A lone phenylalanine, set in a beta strand beside helices rich in glutamate, is the most distinctive residue at the site explored here. It belongs to YALI0D06578p, a protein from Saccharomycetales yeasts, and the binder is a 117-residue nanobody.

Target sequence: MSKGPNANADFQNQYNAFKESLQQLSRKIGEIEGESEEHKLVLETLQPMADDRKCFRMIGGVIVEKNVKDVQKDLETNFEQLKKVTDQLMQQYAKVQKEMKDWQVKNNVKVVQQ

Starting nanobody: QVQLQESGGGLVQPGGSLRLSCAASGSISSNYIRGWYRQAPGKQRELVAAIFSNGSTKYADSVKGRFTISRDNAKNTVYLQMNSLKPEDTAVYYCTALLSRTDLAYWGQGTQVTVSS

The two are predicted to dock like this:
């Protein structure tokens, strides 16, 4: 059984683990949202262009010629996948946040804010 | 709408200098990799110089010490200073902007550089 100083250290370690998990999820969400915004920007730029207009992709250091229609299709598919990943990560964030709150209530843990 | 416009090409004698400019219109941010490629007749396009978002640069071995890439983010413009030009530098020069997360590269129409006596 934990004693007073060891019990406080154990609760602090558990709290820090929750915070670290939320921070990792928040960073990943930010990365995916940034990539999603870049896809949205390019799709908006391509929208008024003719479907058969030449586009170039840089894949693995190699220049690949494509047309606007094909690039739009690839980017639209990726954009929808990014939206799904964002939704999944936000659900995970909410779950961890709820688990942390339930843990705090169950153990009467007080958060000291700076 | 991203469009790239090159300028500054022309005819120059060996040993001469040219300064190429590439202005971008539309939403080009500082996180784009900007660069210059060139293509001589009958040859593949080759990288000449690139400038990355953190300001680091990369040059083809054939131009190191003679060419300098720079960027002005406020003007959405990149420059290629070409010194000590040689006949083998004769090519069409294309500027590029790459947003790596989409792999989409924007290319200009090209500007001719001819080095001839």
């Amino acid at each position: 059984m934990s004693k007073g100083p060891n019990a406080n250290a154990d609760f602090q370690n558990q709290y820090n683990a929750f915070k670290e998990s939320l921070q990792q999820l928040s960073r990943k969400i930010g990365e995916i949202e940034g990539e999603s915004e870049e896809h949205k920007l390019v799709l908006e730029t391509l929208q008024p262009m003719a479907d058969d207009r030449k586009c170039f992709r840089m894949i693995g250091g190699v220049i690949v010629e494509k047309n606007v229609k094909d690039v739009q299709k690839d980017l639209e598919t990726n954009f929808e996948q990014l939206k799904k990943v964002t939704d999944q990560l936000m659900q995970q964030y909410a779950k961890v946040q709820k688990e942390m709150k339930d843990w705090q209530v169950k153990n009467n843990v007080k958060v000291v804010q700076q | 709408q991203v469009q790239l416009q090159e300028s500054g090409g022309g005819l120059v004698q060996p040993g001469g200098s040219l300064r190429l400019s590439c202005a971008a219109s539309g939403s080009i941010s500082s996180n784009y990799i900007r660069g210059w490629y060139r293509q001589a007749p009958g040859k593949q396009r080759e990288l000449v110089a690139a400038i990355f978002s953190n300001g680091s640069t990369k040059y083809a071995d054939s131009v190191k010490g003679r060419f300098t890439i720079s960027r002005d983010n406020a003007k959405n413009t990149v420059y290629l200073q070409m010194n000590s030009l040689k006949p083998e530098d004769t090519a069409v020069y294309y500027c590029t902007a790459l947003l790596s997360r989409t792999d989409l590269a924007y290319w200009g129409q090209g500007t001719q550089v001819t080095v001839s006596s």

Every structure and outcome here is computed, not measured. Residues are numbered sequentially along each chain, without an antibody numbering scheme. Each design changes the nanobody and is compared with the reference, the best design so far. The first reference is the starting nanobody, which has no reliably modelled position on the target.

## Design 1: CDR2 and CDR3

Lys58→Arg + Arg101→Tyr + Asp103→Ser changes one CDR2 residue and two in CDR3, none with known contacts. If the binder takes these on, its predicted engagement with the target is impaired. Its position stays uncertain, so no contacts explain the drop.

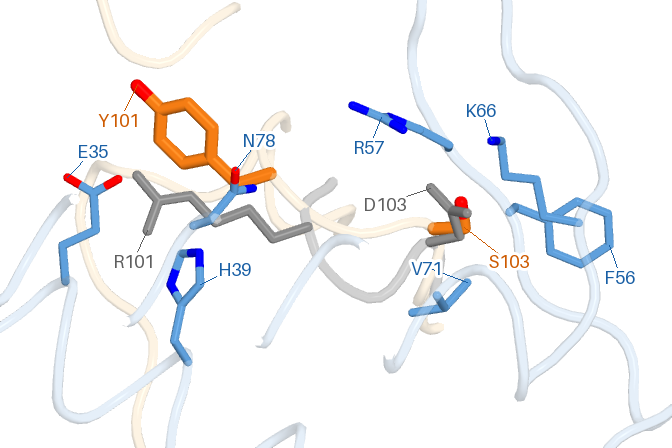
Arg101→Tyr and Asp103→Ser near target Phe56 and Arg57, with the old binder overlaid on the new pose: old side chains gray, new ones orange, target residues blue. Only one of the repeated predictions is pictured each time, with dashes for its possible hydrogen bonds; the text counts only contacts that most of the models share.

## Design 2: Two aromatic rings

Arg101→Tyr + Ala105→Phe replaces two CDR3 residues that have no established partners. The computed ranking places it below the reference. Rings offer broad surfaces for packing, but these two produce no settled complex.

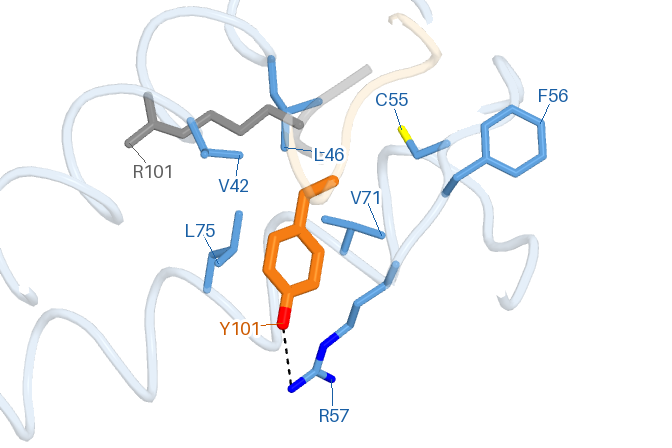
Arg101→Tyr near target Val42, Phe56 and Arg57, with the old binder overlaid on the new pose.

## Design 3: The start of CDR3

Leu98→Phe + Arg101→Tyr again changes residues with no known contacts. For predicted binding, the pair is detrimental. With neither design placed reliably, the cause is unclear.

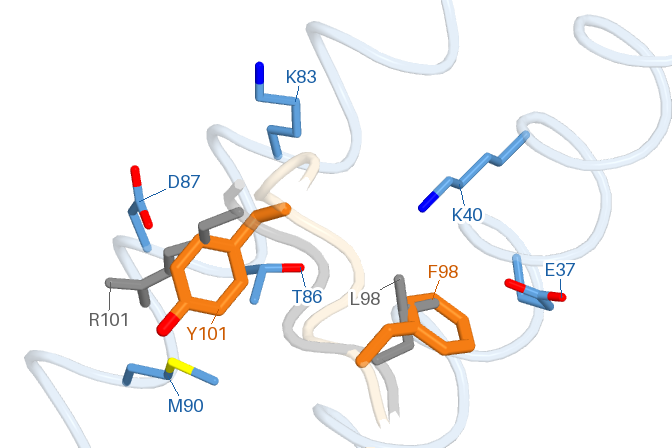
Leu98→Phe and Arg101→Tyr near target Glu37, Lys40 and Lys83, with the old binder overlaid on the new pose.

## Design 4: Two charges in CDR3

Arg101→Tyr + Asp103→Ser neutralizes two charged residues whose partners are unknown. This variant seems, in the prediction, to bind less strongly than the reference. It also lacks a trustworthy pose, and the starting nanobody remains the reference.

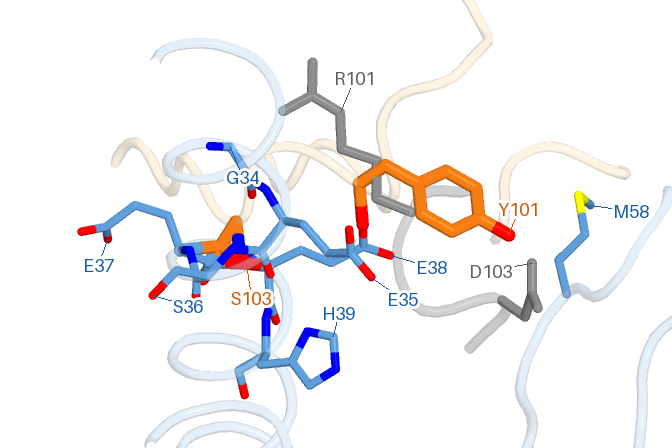
Arg101→Tyr and Asp103→Ser near target Glu35, Glu38 and Met58.

## Design 5: Along CDR3

Ser100→Arg + Asp103→Ser + Ala105→Phe changes three loop residues without established contacts. Carrying these, the binder is predicted to attach far more firmly, and this becomes the reference.

A defined interface appears. Binder Phe105 forms a backbone hydrogen bond with target Phe56 and packs against target Phe56, Arg57, Met58 and Ile63. Binder Ser103 bonds to the backbone of target Met58 through both its own backbone and its hydroxyl, while Arg100 only grazes target Glu38. CDR3 seems to pair with the target's strand, with the ring covering a largely hydrophobic patch. Ser103 and Phe105 each appeared earlier without this result, so the combination probably matters.

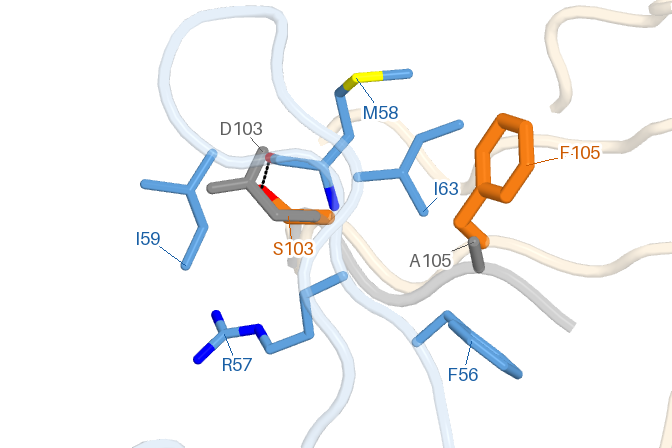
Ala105→Phe and Asp103→Ser beside target Phe56, Arg57, Met58 and Ile63.

## Design 6: Trading leucine and phenylalanine

In Asn31→Ser + Leu98→Phe + Phe105→Leu, the old Asn31 of CDR1 brushes target Glu38, Leu98 rests on target Met58, and Phe105 covers the strand patch. With these changes, predicted engagement is severely impaired. The pose becomes unreliable. Leucine may be too small to replace the ring at 105, though it is not tested alone.

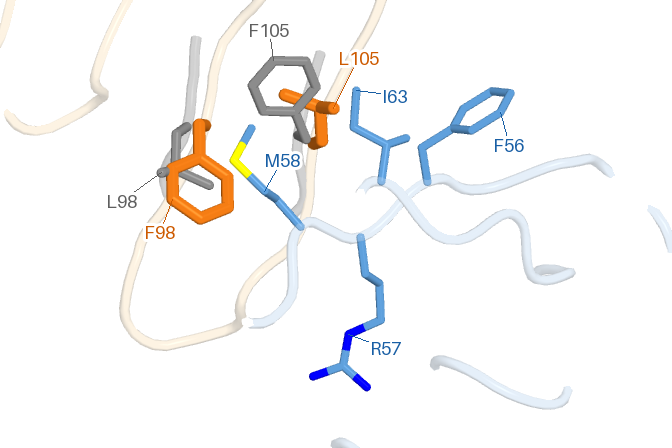
Phe105→Leu and Leu98→Phe near target Phe56, Met58 and Ile63.

## Design 7: All three loops

Asn31→Ser + Lys58→Arg + Phe105→Gly alters the light touch on target Glu38, a CDR2 lysine with no steady partner, and the ring on the strand. The prediction places it far below the reference, with no dependable pose. Glycine removes the packing surface and makes the backbone more flexible, either of which could undermine strand pairing.

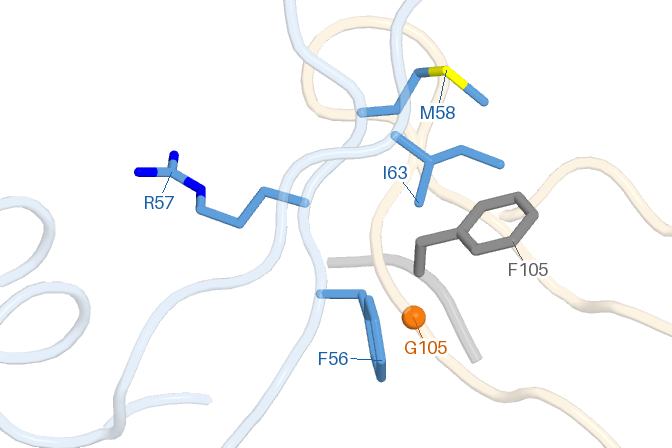
Phe105→Gly near target Phe56, Met58 and Ile63, with the variant overlaid on the earlier pose.

## Design 8: The middle of CDR3

Next is Arg101→Glu + Ser103→Thr + Leu104→Phe. Binder Arg101 lies against target Gly34, Glu35 and Glu38, Ser103 bonds to target Met58, and Leu104 packs against target Val42 and Val71. For predicted binding, the set is strongly detrimental, and the binder loses its defined position. Glutamate could be repelled by the acidic helix, and the two bulkier side chains could crowd the interface.

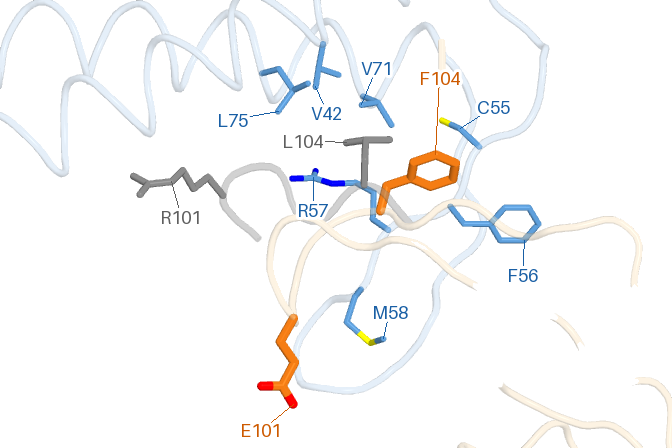
Arg101→Glu and Leu104→Phe, with target Val42, Arg57 and Val71 drawn and the variant overlaid on the earlier pose.

## Design 9: Rings in CDR1 and CDR3

Ser29→Phe + Arg101→Tyr changes a CDR1 serine with no steady contact and the arginine that lies along target Gly34, Glu35 and Glu38. The variant appears to bind more strongly in the prediction and becomes the reference.

Binder Tyr101 keeps those same partners and the backbone hydrogen bond to target Glu38, while Phe29 finds no lasting contact. A flat ring may fit well over the helix where glycine leaves room, but the contacts cannot apportion the gain. Tyr101 appeared in the first four designs without benefit, so any advantage probably needs an already docked loop.

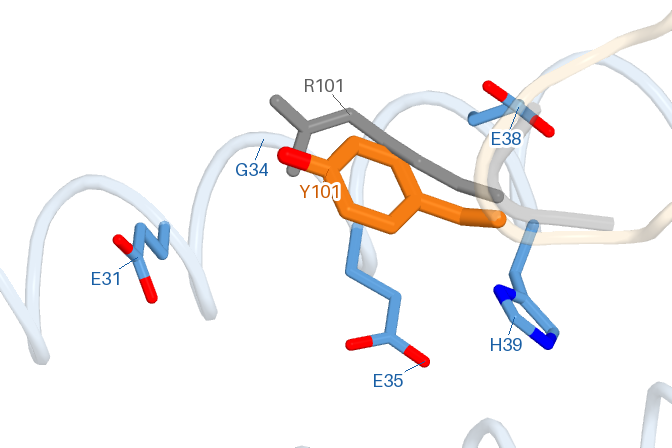
Arg101→Tyr beside target Gly34, Glu35 and Glu38.

## Design 10: Positions 31 and 106

In Asn31→Ser + Tyr106→Trp, the old asparagine skims target Glu38 and the old CDR3 tyrosine has no steady partner. Carrying both changes, the binder is expected to attach about as firmly, so the reference stays.

Neither new residue holds a contact. Elsewhere, binder Leu104 picks up target Val71 and binder Gln1 leaves target Met49. Both changed positions look peripheral, which makes Asn31→Ser an unlikely culprit in designs 6 and 7.

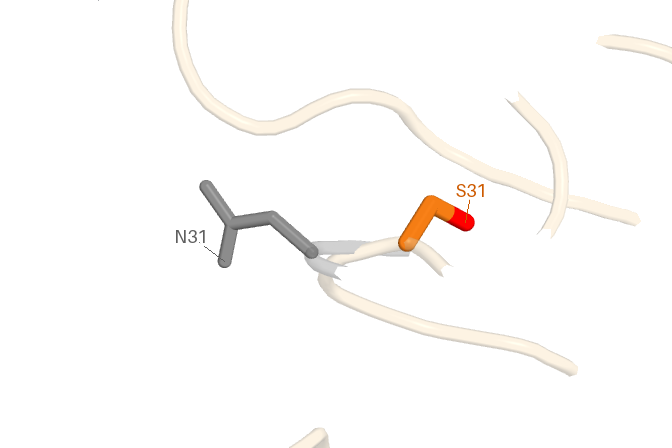
Asn31→Ser, with the old binder overlaid on the new pose and no target residue close enough to draw.

## Design 11: Positions 27 and 105

Ser27→Thr + Phe105→Leu changes a CDR1 residue without steady contacts and the ring on target Phe56, Arg57, Met58 and Ile63. If the binder adopts both, its engagement will likely be badly impaired. No reliable pose survives. Since the other change is mild and at the margin, this strengthens the inference that hydrophobicity at 105 is not enough without the ring's breadth.

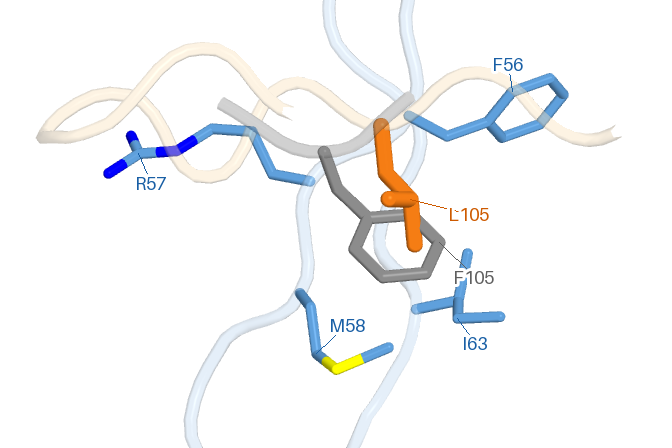
Phe105→Leu near target Phe56, Arg57, Met58 and Ile63.

## Design 12: Two hydroxyls

Thr102→Gln + Ser103→Val replaces two well-connected CDR3 residues. Thr102 hydrogen-bonds to target Glu38 and Arg57 and packs against target Glu38, His39 and Leu75, while Ser103 bonds to target Arg57 and Met58. The computed ranking puts the pair far below the reference, without a settled pose. Glutamine may be too long for threonine's niche, and valine has no hydroxyl to offer.

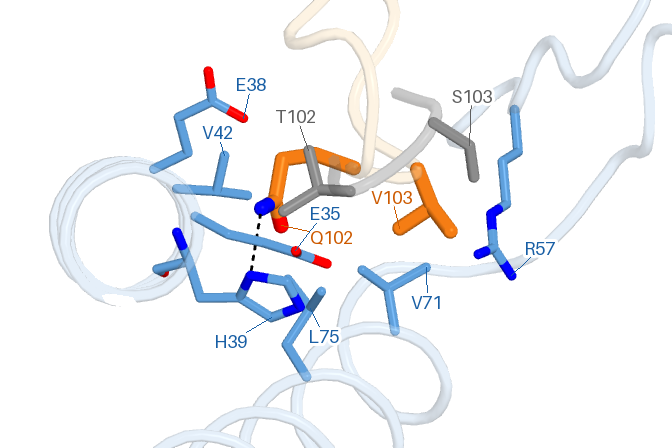
Thr102→Gln and Ser103→Val near target Glu38, His39, Arg57 and Leu75.

## Design 13: A ring and two positive charges

In Ser27→Phe + Ser103→Lys + Leu104→Arg, the old Ser27 has no steady partner, Ser103 bonds to the target strand, and Leu104 rests on target Val42. For modelled binding, the combination is highly detrimental, and the pose is lost. Despite the nearby glutamates, long cations probably fit poorly here: position 103 neighbours target Arg57, and 104 faces a nonpolar surface.

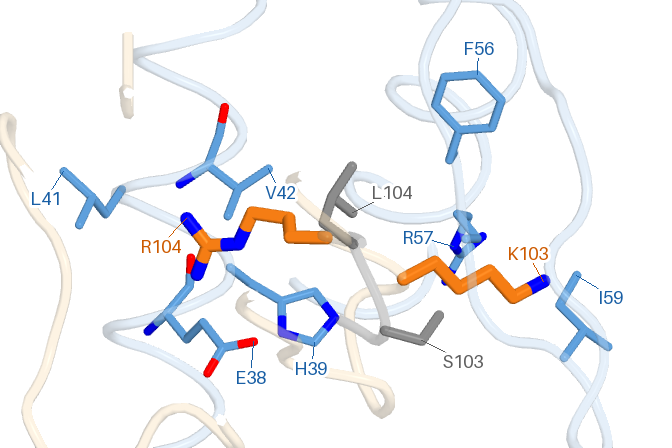
Ser103→Lys and Leu104→Arg near target Glu38, Val42 and Arg57, with the variant overlaid on the earlier pose.

## Design 14: Shifting an arginine

Arg100→Ser + Tyr101→Arg + Phe105→Leu changes the arginine grazing target Glu38, the tyrosine on the acidic helix and the ring on the strand. The variant is predicted to bind much less strongly than the reference and cannot be placed with confidence. Arg101 is compatible with docking in design 5, so suspicion falls mainly on Leu105, although losing Arg100 may contribute.

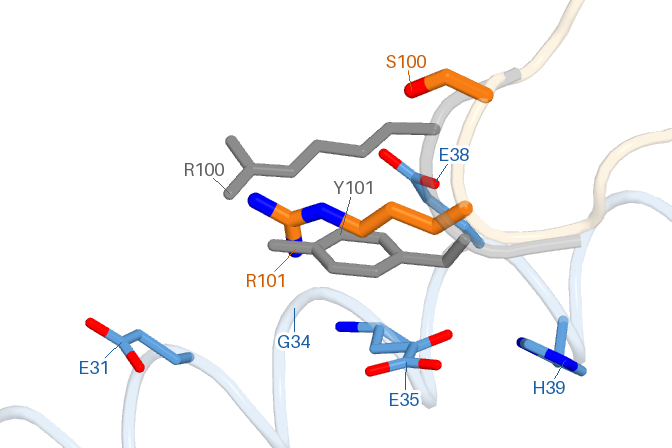
Tyr101→Arg and Arg100→Ser near target Glu31, Glu35 and Glu38.

## Design 15: CDR1 and position 98

Tyr32→Ser + Ile33→Val + Leu98→Phe shrinks two CDR1 residues with no steady contacts and enlarges the one resting on target Met58. Carrying these, the binder is expected to attach more firmly, and it becomes the reference.

Binder Phe98 still packs against target Met58, and methionine often pairs well with aromatic rings. Ser32 and Val33 make no lasting contact, but binder Val2 and Ile28 now reach target Thr45, while binder Gln1 leaves target Met49. The smaller residues may let CDR1 settle against the helix. Phe98 also appears in designs 3 and 6, which rank lower, so it cannot take the credit alone.

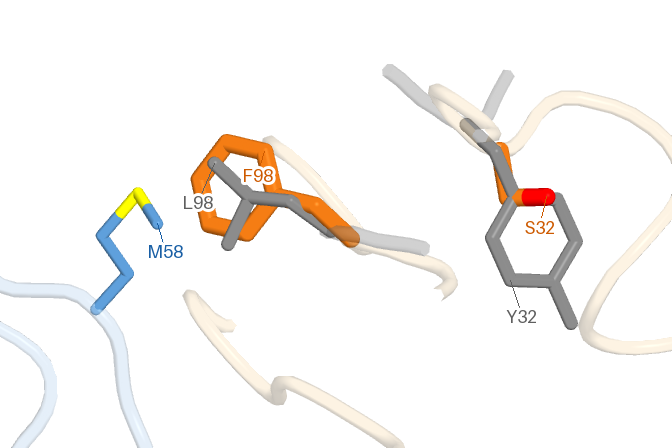
Leu98→Phe and Tyr32→Ser, with target Met58 drawn.

## Design 16: Similar-sized substitutions

Next is Leu99→Ile + Thr102→Val + Ser103→Asn. Binder Leu99 packs against target Glu38, Thr102 bonds to that glutamate through both backbone and hydroxyl, and Ser103 pairs with the backbone of target Met58. With these changes, predicted engagement is greatly impaired.

The binder stays docked. Ile99 and Asn103 keep their predecessors' contacts, and Val102 still packs against target His39, Val42 and Leu75. However, position 102 loses its hydrogen bonds to target Glu38, as does binder Tyr101. Valine has threonine's shape without its hydroxyl, so that group probably helps fasten the loop to the helix.

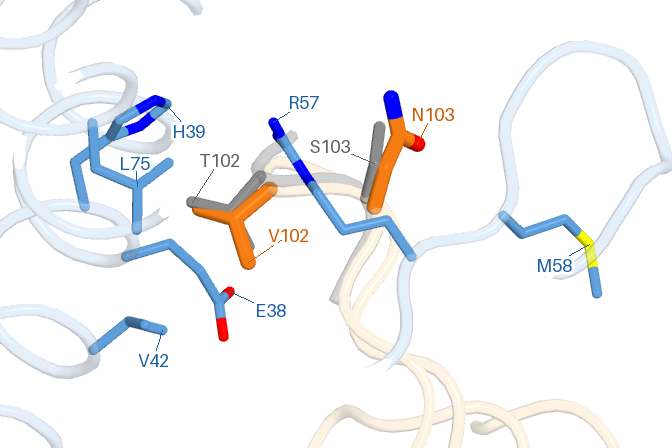
Thr102→Val and Ser103→Asn beside target Glu38, His39, Arg57 and Met58.

## Design 17: Three polar replacements

In Ser27→Asn + Tyr101→Arg + Leu104→Thr, the old serine brushes target Leu41, the tyrosine lies on the acidic helix, and the leucine packs against target Val42, Cys55 and Val71. The prediction ranks it far below the reference, with no reliable pose. Threonine is probably too short and polar for leucine's hydrophobic pocket, though the other changes may share the blame.

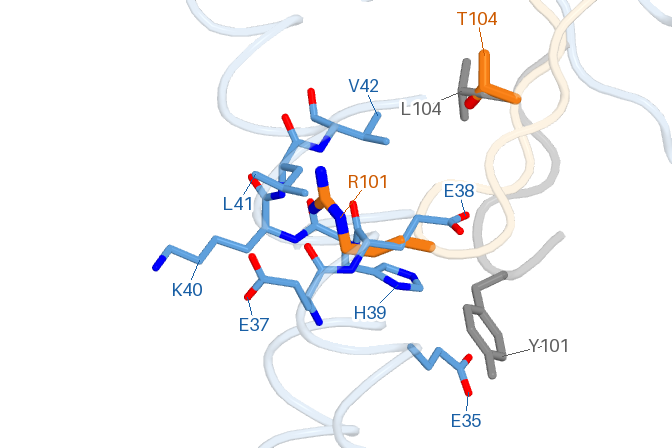
Tyr101→Arg and Leu104→Thr near target Glu35, Glu38 and Val42, with the variant overlaid on the earlier pose.

## Design 18: Three original residues

Arg100→Ser + Tyr101→Arg + Phe105→Ala restores starting residues where the reference grazes target Glu38, lies along the helix and covers the strand patch. For predicted binding, this is strongly detrimental.

The pose holds, and Ser100 and Arg101 keep the contacts of the residues they replace. Ala105 retains its backbone bond and packing with target Phe56 but no longer reaches target Arg57, Met58 or Ile63. Binder Tyr37 also loses target Ile63, while Leu104 gains target Arg57. Strand pairing can thus survive without the ring, and the missing packing likely explains much of the drop.

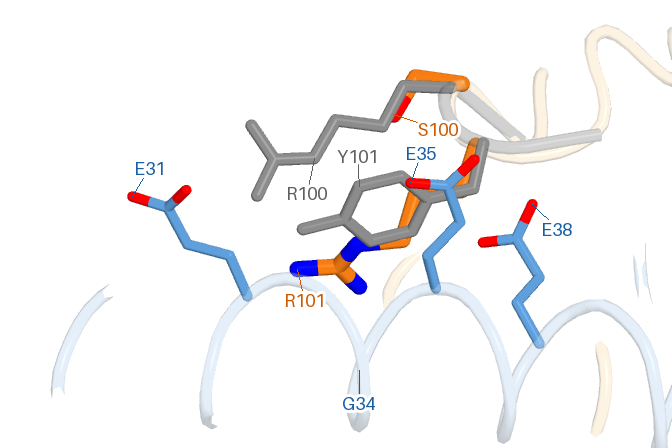
Tyr101→Arg and Arg100→Ser near target Glu31, Gly34, Glu35 and Glu38.

## What this target wants

The best design overall is design 15, which also carries the changes from designs 5 and 9. It ranks far above the start and has a confidently predicted interface.

Final sequence: QVQLQESGGGLVQPGGSLRLSCAASGSIFSNSVRGWYRQAPGKQRELVAAIFSNGSTKYADSVKGRFTISRDNAKNTVYLQMNSLKPEDTAVYYCTAFLRYTSLFYWGQGTQVTVSS

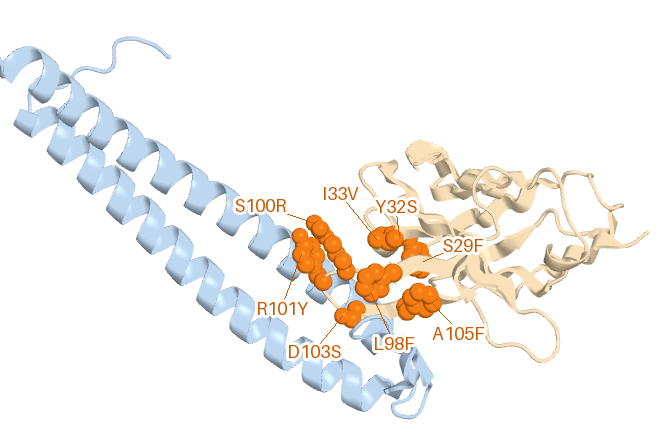
The final complex, with the target pale blue, the binder pale orange and side chains that differ from the start as orange spheres.

The predictions favor a CDR3 that pairs with the target's strand while gripping the adjacent helix. On the strand side, they favor phenylalanine at binder position 105, over target Phe56, Arg57, Met58 and Ile63, and a small serine at 103, paired with target Met58. Binder Phe98 and the framework residues Tyr37 and Trp107 extend this hydrophobic contact.

On the helix side, they favor threonine at binder position 102, with a hydroxyl for target Glu38 and a compact shape for packing near target His39, Val42 and Leu75. Leucine suits 104, against target Val42, Cys55 and Val71, and tyrosine suits 101 once the loop is docked. Binder Val2 and Ile28 add contacts with target Thr45.

The predictions disfavor smaller side chains at 105, loss of the hydroxyl at 102, larger residues at 103, polar or bulkier ones at 104, and an acid at 101. Each of these comes bundled with other changes, so the individual preferences remain inferences.